# Editing a minibinder against an Armatimonadota protein

The target is a carboxypeptidase regulatory-like domain-containing protein from unclassified Armatimonadota.

Target sequence: MAVLVAVFVAGCNSASTKGKWVMANQAIGSAADAPPEIISGMELELLNNGRFKMTGFPPLEGTYTDSNGILTLKPTEKRAPTYKLVWEKDRYRQEEPKLNAPTFWVRPPEPAPAKK

Starting binder sequence: SLESLIERAMALYRLALRLARGDPEKVEYVREGFEGMMGEYRKGKLSPAEAEMFIVFLERGINEAEEALNQ

This is the structural model for those sequences.
Amino acid sequence: MAVLVAVFVAGCNSASTKGKWVMANQAIGSAADAPPEIISGMELELLNNGRFKMTGFPPLEGTYTDSNGILTLKPTEKRAPTYKLVWEKDRYRQEEPKLNAPTFWVRPPEPAPAKK
Amino acid sequence: SLESLIERAMALYRLALRLARGDPEKVEYVREGFEGMMGEYRKGKLSPAEAEMFIVFLERGINEAEEALNQ
């Protein structure tokens, strides 16, 4: 039988790509499977209009696509490299730099409730 | 530490310049980025997080250049 509108609400299991993400890295010298730690001040924002802003040095902005679990960031600056992030359950893993443990982008932690 | 991140960025910068030396526009871009980062560092305004992102930027550029060599 035909499935009605209620199914589309239940089908939204994955996190929306849009919005803010923060960088998290494995601590240097920790076990390879240790959970990554959030690095304060590093943000990636994916806007509704298909553009991104990424803090850092240099700060970058440009367009993004998200296809088949791969988030591709293409800076407006043509001389800048393209970034690729791979979706893994609840986070993006940045394509590995040769010299570091993997870099992750996670949702910012929820702020503590304003009151108790 | 920030100082060790700077030392690493300097090493990657030299490699990035060597890989880009046949492309004057890329060389200029990489140099401008590095000089900008070092300017903020000398002013005491560069955070470790900003240094880390510059390292990632350099490593991504190096990886792209190496992939281009391998086709």

All structures and effects on binding described here come from computer prediction, not from laboratory measurement.

## Design 1: Arg8Ala, Tyr29Met, Glu50Phe

Problem: Binder Arg8 hydrogen-bonds to target Asn100, Tyr29 lies against target Glu77, Arg79 and Ala80, and Glu50 grazes target Met42 and Phe57. What do Arg8Ala, Tyr29Met and Glu50Phe do?

Solution: They are expected to reduce affinity sharply. No reliable binding arrangement emerges, and blame cannot be divided among them.

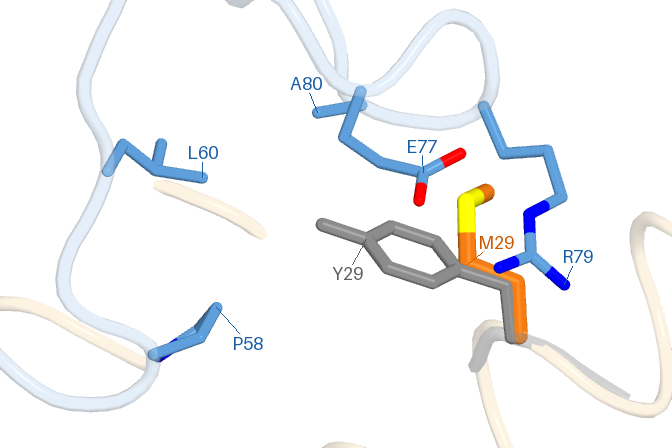
Tyr29Met overlaid on the earlier pose near target Glu77, Arg79 and Ala80, with the old side chain gray, the new orange and target residues blue. Throughout, dashed lines are the polar contacts of just the one model drawn; some don't hold up in repeat predictions, and the text doesn't count them.

## Design 2: Gly33Tyr, Glu52Leu, Phe57Leu

Problem: Binder Gly33 skims target Phe57, Glu52 hydrogen-bonds to target Asn25, and the binder's own Phe57 rests on target Pro58, Ala80 and Pro81. How do tyrosine and two leucines compare?

Solution: The trio is expected to reduce affinity greatly, and the binder's placement becomes uncertain. Aromatic rings stack well against prolines, so losing binder Phe57 may contribute.

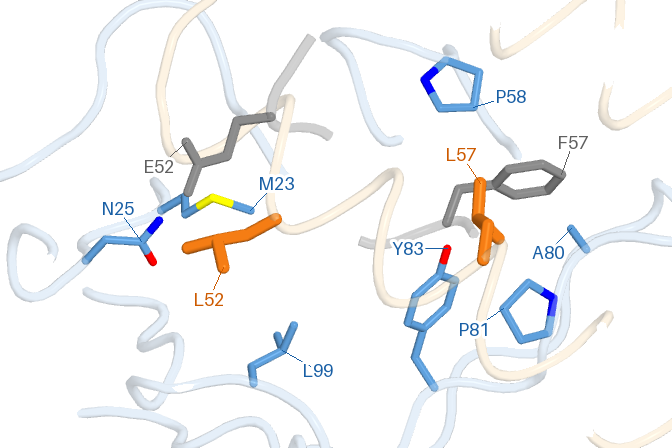
Phe57Leu and Glu52Leu near target Asn25, Pro58 and Pro81.

## Design 3: Met53Gln

Problem: Binder Met53, on helix 3, nestles among target Met23, Met42, Met54, Gly56 and Trp105. What follows from a similarly sized glutamine?

Solution: This edit alone is expected to reduce affinity severely. The complex is no longer predicted reliably, probably because a polar amide is costly to bury among greasy side chains.

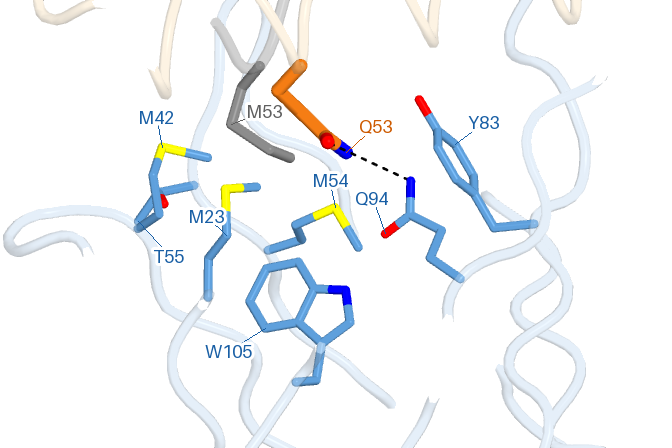
Met53Gln among target Met23, Met42, Met54 and Trp105.

## Design 4: Glu50Phe

Problem: Binder Glu50, on helix 3, only brushes target Met42 and Phe57. What does phenylalanine do here by itself?

Solution: It is expected to reduce affinity, though less than Design 1. Despite the hydrophobic neighbors, no dependable pose results, leaving no contacts to explain why.

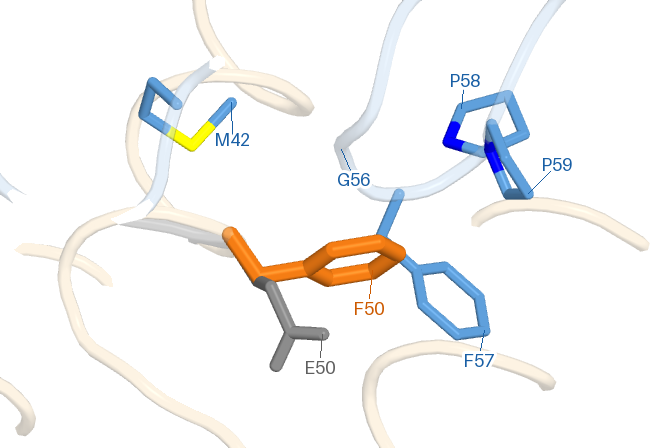
Glu50Phe overlaid on the earlier pose near target Met42 and Phe57.

## Design 5: Glu25Gln, Phe57Leu, Asn63Ser

Problem: Binder Glu25 grazes target Arg79, Phe57 covers target Pro58, Ala80 and Pro81, and Asn63 skims target Glu96 through Lys98. What happens when all three change?

Solution: These edits are expected to reduce affinity steeply, with no trustworthy pose. Phe57Leu, shared with Design 2, is a suspect but is not isolated.

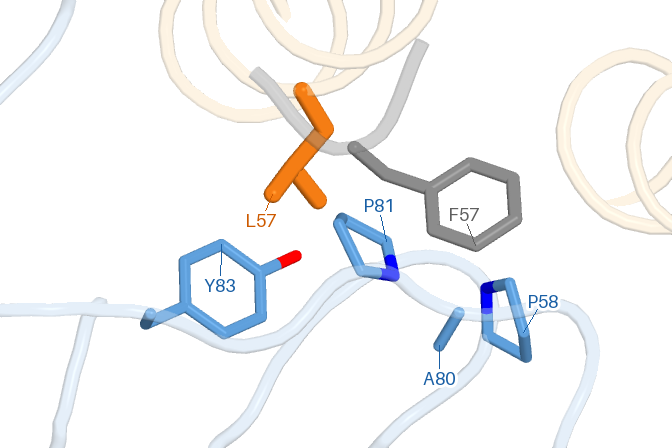
Phe57Leu beside target Pro58, Ala80 and Pro81.

## Design 6: Tyr29Arg, Val56Asp, Glu59Leu

Problem: Binder Tyr29 meets target Glu77, Arg79 and Ala80, Val56 brushes target Tyr83 and Gln94, and Glu59 leans on target Pro97. How does this redistribution of charge fare?

Solution: It is expected to reduce affinity greatly, and the pose is unresolved. Burying aspartate or losing the tyrosine ring could be responsible.

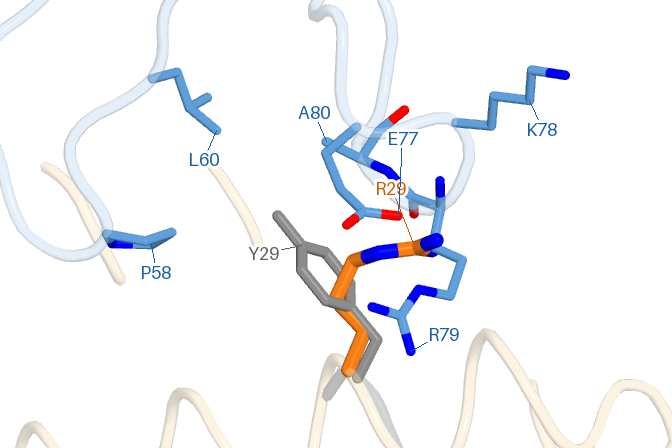
Tyr29Arg overlaid on the earlier pose near target Glu77 and Arg79.

## Design 7: Val30Ile, Glu50Gly, Met53Gln

Problem: Binder Val30 makes no lasting contact, Glu50 grazes target Met42 and Phe57, and Met53 fills the target's methionine-rich pocket. What is the combined effect?

Solution: The set is expected to reduce affinity, again without a reliable pose. Met53Gln is the likely cause, though the loss is milder than in Design 3 for unclear reasons.

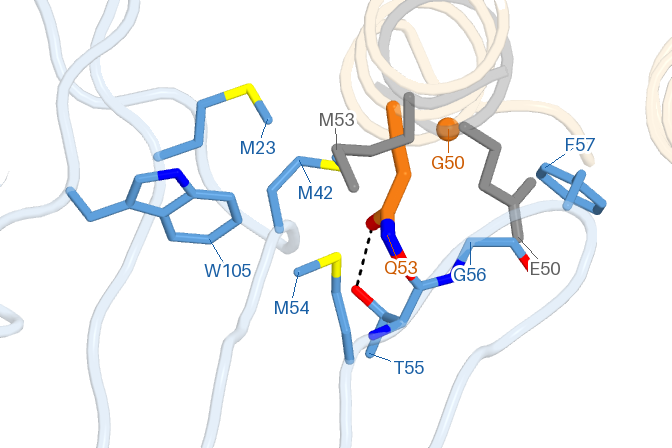
Met53Gln and Glu50Gly near target Met42, Phe57 and Trp105.

## Design 8: Arg60Ala

Problem: Binder Arg60, on helix 3, touches target Pro81 and Tyr83, hydrogen-bonds to the target's Thr82 backbone and pairs with its Glu95. What does trimming it to alanine do?

Solution: Arg60Ala is expected to enhance affinity, and this replaces the start as the best design so far. Ala60 retains both ring contacts, while binder Val56 now presses against target Tyr83, Gln94 and Thr103. Less bulk may let the helix settle closer, outweighing the lost polar bonds.

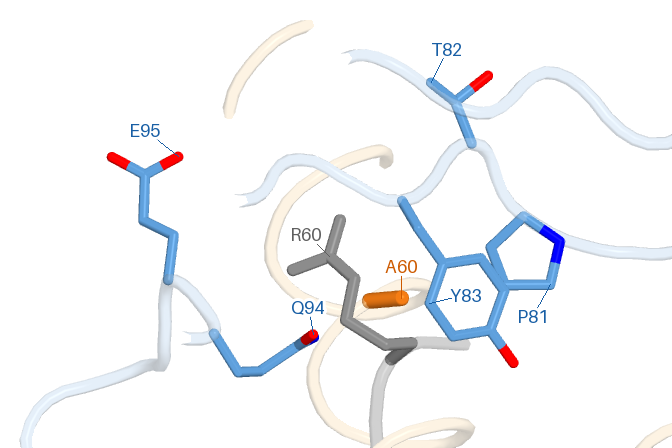
Arg60Ala near target Pro81, Tyr83 and Glu95.

## Design 9: Val56Leu

Problem: With Ala60 in place, binder Val56 contacts target Tyr83, Gln94 and Thr103. Does the longer leucine matter?

Solution: Affinity is expected to stay about the same, so valine remains. Leu56 keeps target Gln94 and Thr103 but not Tyr83, suggesting that its reach adds little here.

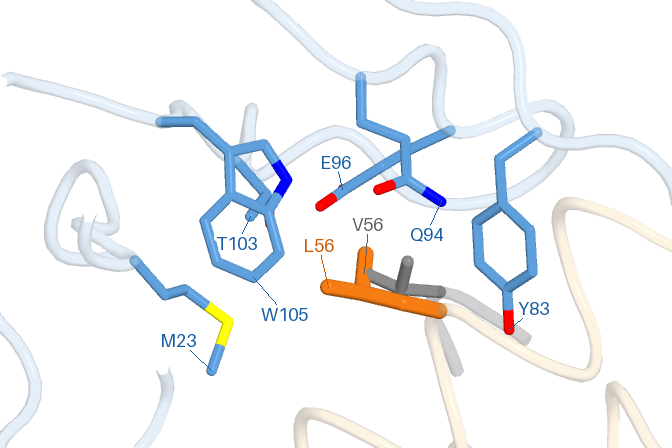
Val56Leu near target Tyr83, Gln94 and Thr103.

## Design 10: Glu59Phe, Ala60Ser, Asn63Gln

Problem: Binder Glu59 abuts the like-charged target Glu96, Ala60 touches target Pro81 and Tyr83, and Asn63 meets target Glu96 and hydrogen-bonds to the Glu95 backbone. What do these edits bring?

Solution: Together they are expected to reduce affinity. Phe59 spreads over target Glu95 through Pro97 and Ser60 keeps alanine's partners, but Gln63 and binder Glu64 lose hydrogen bonds to the target backbone. Those losses may outweigh the relieved repulsion.

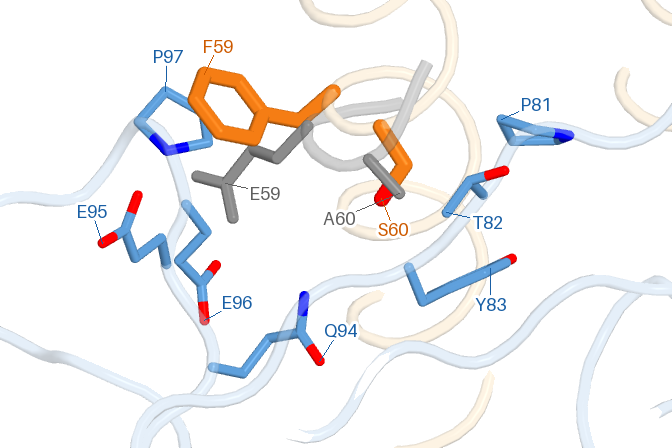
Glu59Phe and Ala60Ser near target Pro81, Tyr83 and Glu96.

## Design 11: Phe57Val, Asn63Lys, Glu67Gly

Problem: Binder Phe57 spans target Pro58 and Pro81, Asn63 bonds to the target's Glu95 backbone, and Glu67 forms a salt bridge with target Lys84. How does replacing them turn out?

Solution: The combination is expected to reduce affinity drastically. The binder sits differently, with Val57 reaching only target Pro81 and the other two disengaged. Several lost anchors probably add up.

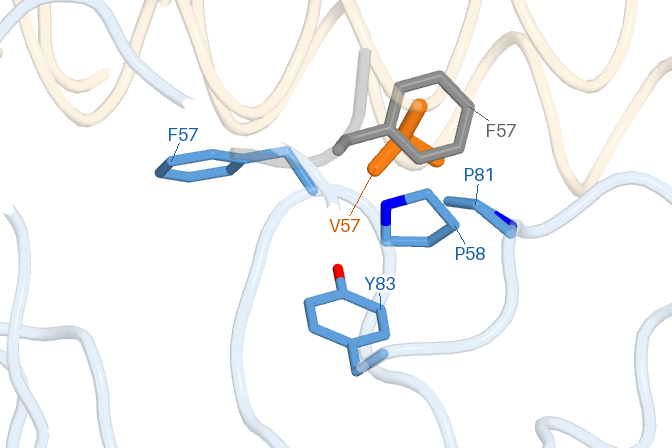
Phe57Val near target Pro58 and Pro81.

## Design 12: Met53Gln

Problem: Binder Met53 still sits among the target's methionines and Trp105. How does glutamine fare with Ala60 present?

Solution: Here too it is expected to reduce affinity. Gln53 hydrogen-bonds to the target's Thr55 backbone but leaves target Met23, Met54 and Trp105. The bond apparently cannot repay the lost hydrophobic packing.

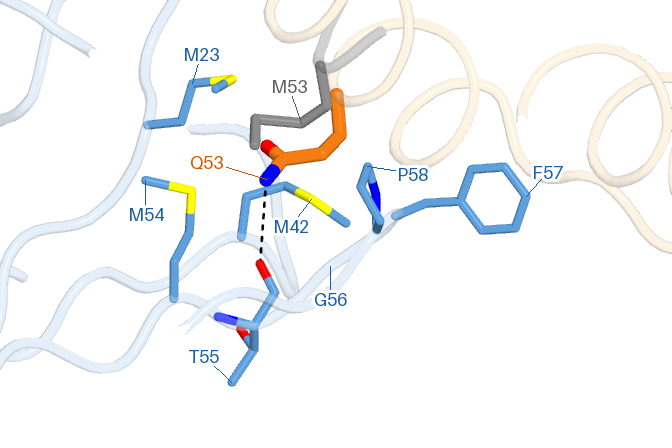
Met53Gln near target Met42, Thr55 and Phe57.

## Design 13: Gly33Ala, Glu52Arg, Val56Leu

Problem: Binder Gly33 has no steady partner, Glu52 grazes target Met23 and Asn25, and Val56 meets target Tyr83, Gln94 and Thr103. What comes of enlarging all three?

Solution: The edits are expected to enhance affinity, and all are carried forward. Arg52 forms a salt bridge with target Glu96 and bonds to the backbone of target Gln26 and Ala101. Leu56 reaches target Glu96, Ala33 brushes target Pro58, and binder Glu59 gains hydrogen bonds to the target's Lys98 and Leu99 backbone. Since Val56Leu alone is neutral, the charge reversal plausibly contributes, but it is not isolated.

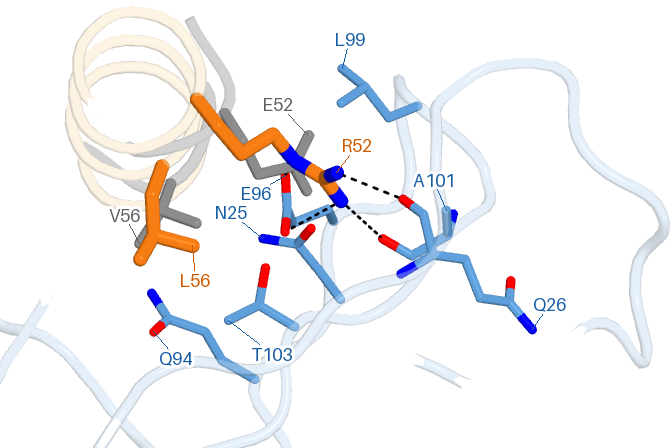
Glu52Arg and Val56Leu near target Asn25, Glu96 and Thr103.

## Design 14: Glu25Asp, Phe57Met, Glu59Leu

Problem: Binder Glu25 touches target Arg79, Phe57 spans target Pro58 and Pro81, and Glu59 holds the target's Lys98 and Leu99 backbone. What do the replacements do?

Solution: They are expected to reduce affinity strongly. Asp25 keeps its partner, but Met57 loses target Pro58 and leucine's side chain cannot hydrogen-bond. Either loss could matter.

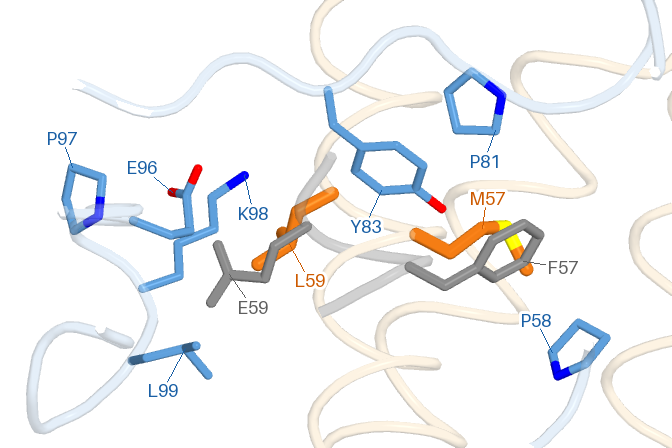
Glu59Leu and Phe57Met near target Pro58, Pro81 and Lys98.

## Design 15: Tyr29Arg, Leu46Thr, Ala49Arg

Problem: Binder Tyr29 lies along target Glu77, Arg79 and Ala80, loop residue Leu46 touches target Phe57, and Ala49 meets target Met42. How do more polar residues fare?

Solution: This set is expected to reduce affinity severely, leaving no credible pose. Arg29 might repel target Arg79, or Arg49 might crowd target Met42.

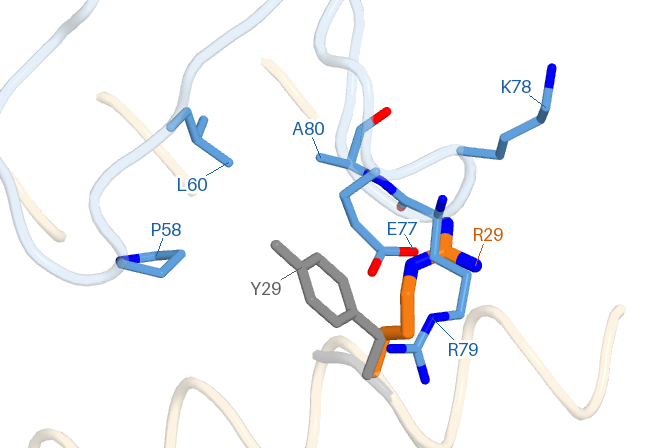
Tyr29Arg overlaid on the earlier pose near target Glu77, Lys78 and Arg79.

## Design 16: Ala49Gly, Arg52Ile, Leu56Pro

Problem: Binder Ala49 touches target Met42, Arg52 pairs with target Glu96, and Leu56 meets target Gln94, Glu96 and Thr103. What follows from these helix 3 edits?

Solution: They are expected to reduce affinity by a wide margin. Gly49 disengages, Ile52 touches target Ile39 without any salt bridge, and Pro56 meets target Met23 and Trp105. Glycine and proline may also destabilize the helix.

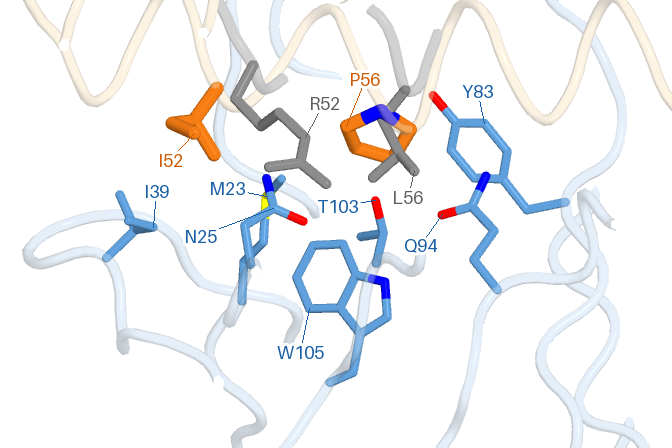
Arg52Ile and Leu56Pro near target Met23, Ile39 and Trp105.

## Design 17: Ala49Ser, Glu50Gln, Glu66Ala

Problem: Binder Ala49 rests on target Met42, Glu50 skims target Met42 and Phe57, and Glu66 forms a salt bridge with target Lys98. What is the net effect?

Solution: The trio is expected to reduce affinity greatly. Ser49 bonds to the target's Ser40 backbone and Gln50 meets target Phe57, but target Lys98 loses both its salt bridge and binder Leu12. Binder Glu25 and Leu46 also lose contacts, and the gains apparently fall short.

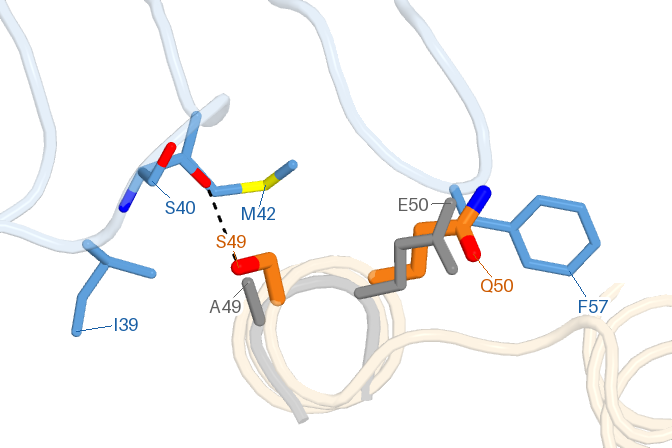
Ala49Ser and Glu50Gln near target Ser40, Met42 and Phe57.

## Design 18: Gly36Ala, Glu40Gln, Asn63Val

Problem: On binder helix 2, Gly36 grazes target Phe57 and Glu40 lies against it, while Asn63 on helix 3 skims target Glu95 and Pro97. How do these edits fare?

Solution: Jointly they are expected to enhance affinity, giving a new best design so far. Ala36 and Gln40 keep the earlier contacts, and Val63 settles on target Pro97. Binder Leu56 adds target Tyr83 and Trp105, and Ile62 adds target Lys98. Closer nonpolar packing and a steadier helix may both help, though no edit can be singled out.

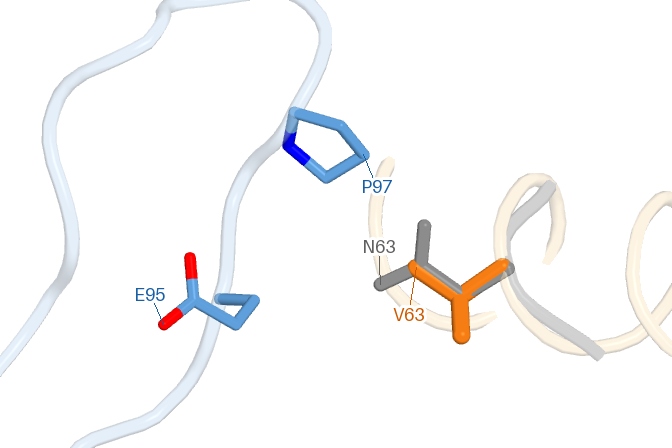
Asn63Val beside target Glu95 and Pro97.

## Design 19: Arg8Thr, Arg52Ile, Glu59Ser

Problem: Binder Arg8 touches target Leu99, Arg52 bonds with target Glu96 and Thr103, and Glu59 holds the target's Lys98 and Leu99 backbone. What do shorter, uncharged residues do?

Solution: These edits are expected to reduce affinity sharply. Thr8 keeps its partner, but Ile52 and Ser59 disengage and the binder shifts. The lost polar bonds probably help position helix 3.

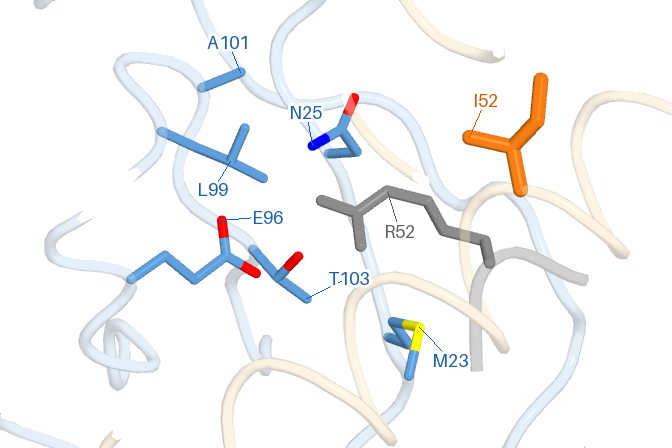
Arg52Ile near target Asn25, Glu96 and Thr103.

## Arg60Ala, Gly33Ala, Glu52Arg, Val56Leu, Gly36Ala, Glu40Gln and Asn63Val together

Design 18 is the best overall, and its accumulated edits are expected to enhance affinity greatly over the start.

Final binder sequence: SLESLIERAMALYRLALRLARGDPEKVEYVREAFEAMMGQYRKGKLSPAEARMFILFLEAGIVEAEEALNQ

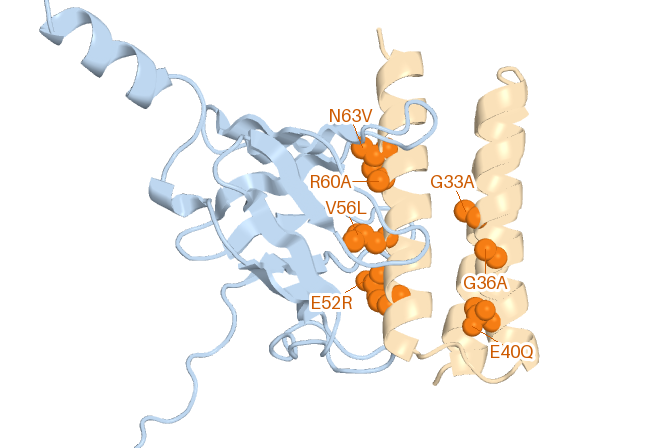
The final complex, with the target pale blue, the binder pale orange and the changed side chains as orange spheres.

## What this target wants from a binder

The predictions favor an interface carried by binder helix 3. Its nonpolar center has Met53 in the target's methionine-rich pocket, an aliphatic residue at 56 against target Tyr83 and Thr103, aromatic Phe57 across target Pro58 and Pro81, and a small alanine at 60. Single edits support the choices at 53 and 60, while most other preferences are inferred from combinations.

Around that center, the favored binder offers Arg52 to target Glu96, Glu59 to the target's Lys98 and Leu99 backbone, and Glu66 and Glu67 to target Lys98 and Lys84. Binder Tyr29, Ala49 and Val63 add packing on target Arg79, Met42 and Pro97, respectively.

The predictions disfavor polar glutamine at binder position 53, phenylalanine at 50 and bulky arginine at 60. They also disfavor combinations that remove the rings at 29 or 57, strip away the surrounding polar bonds, or put glycine or proline into helix 3.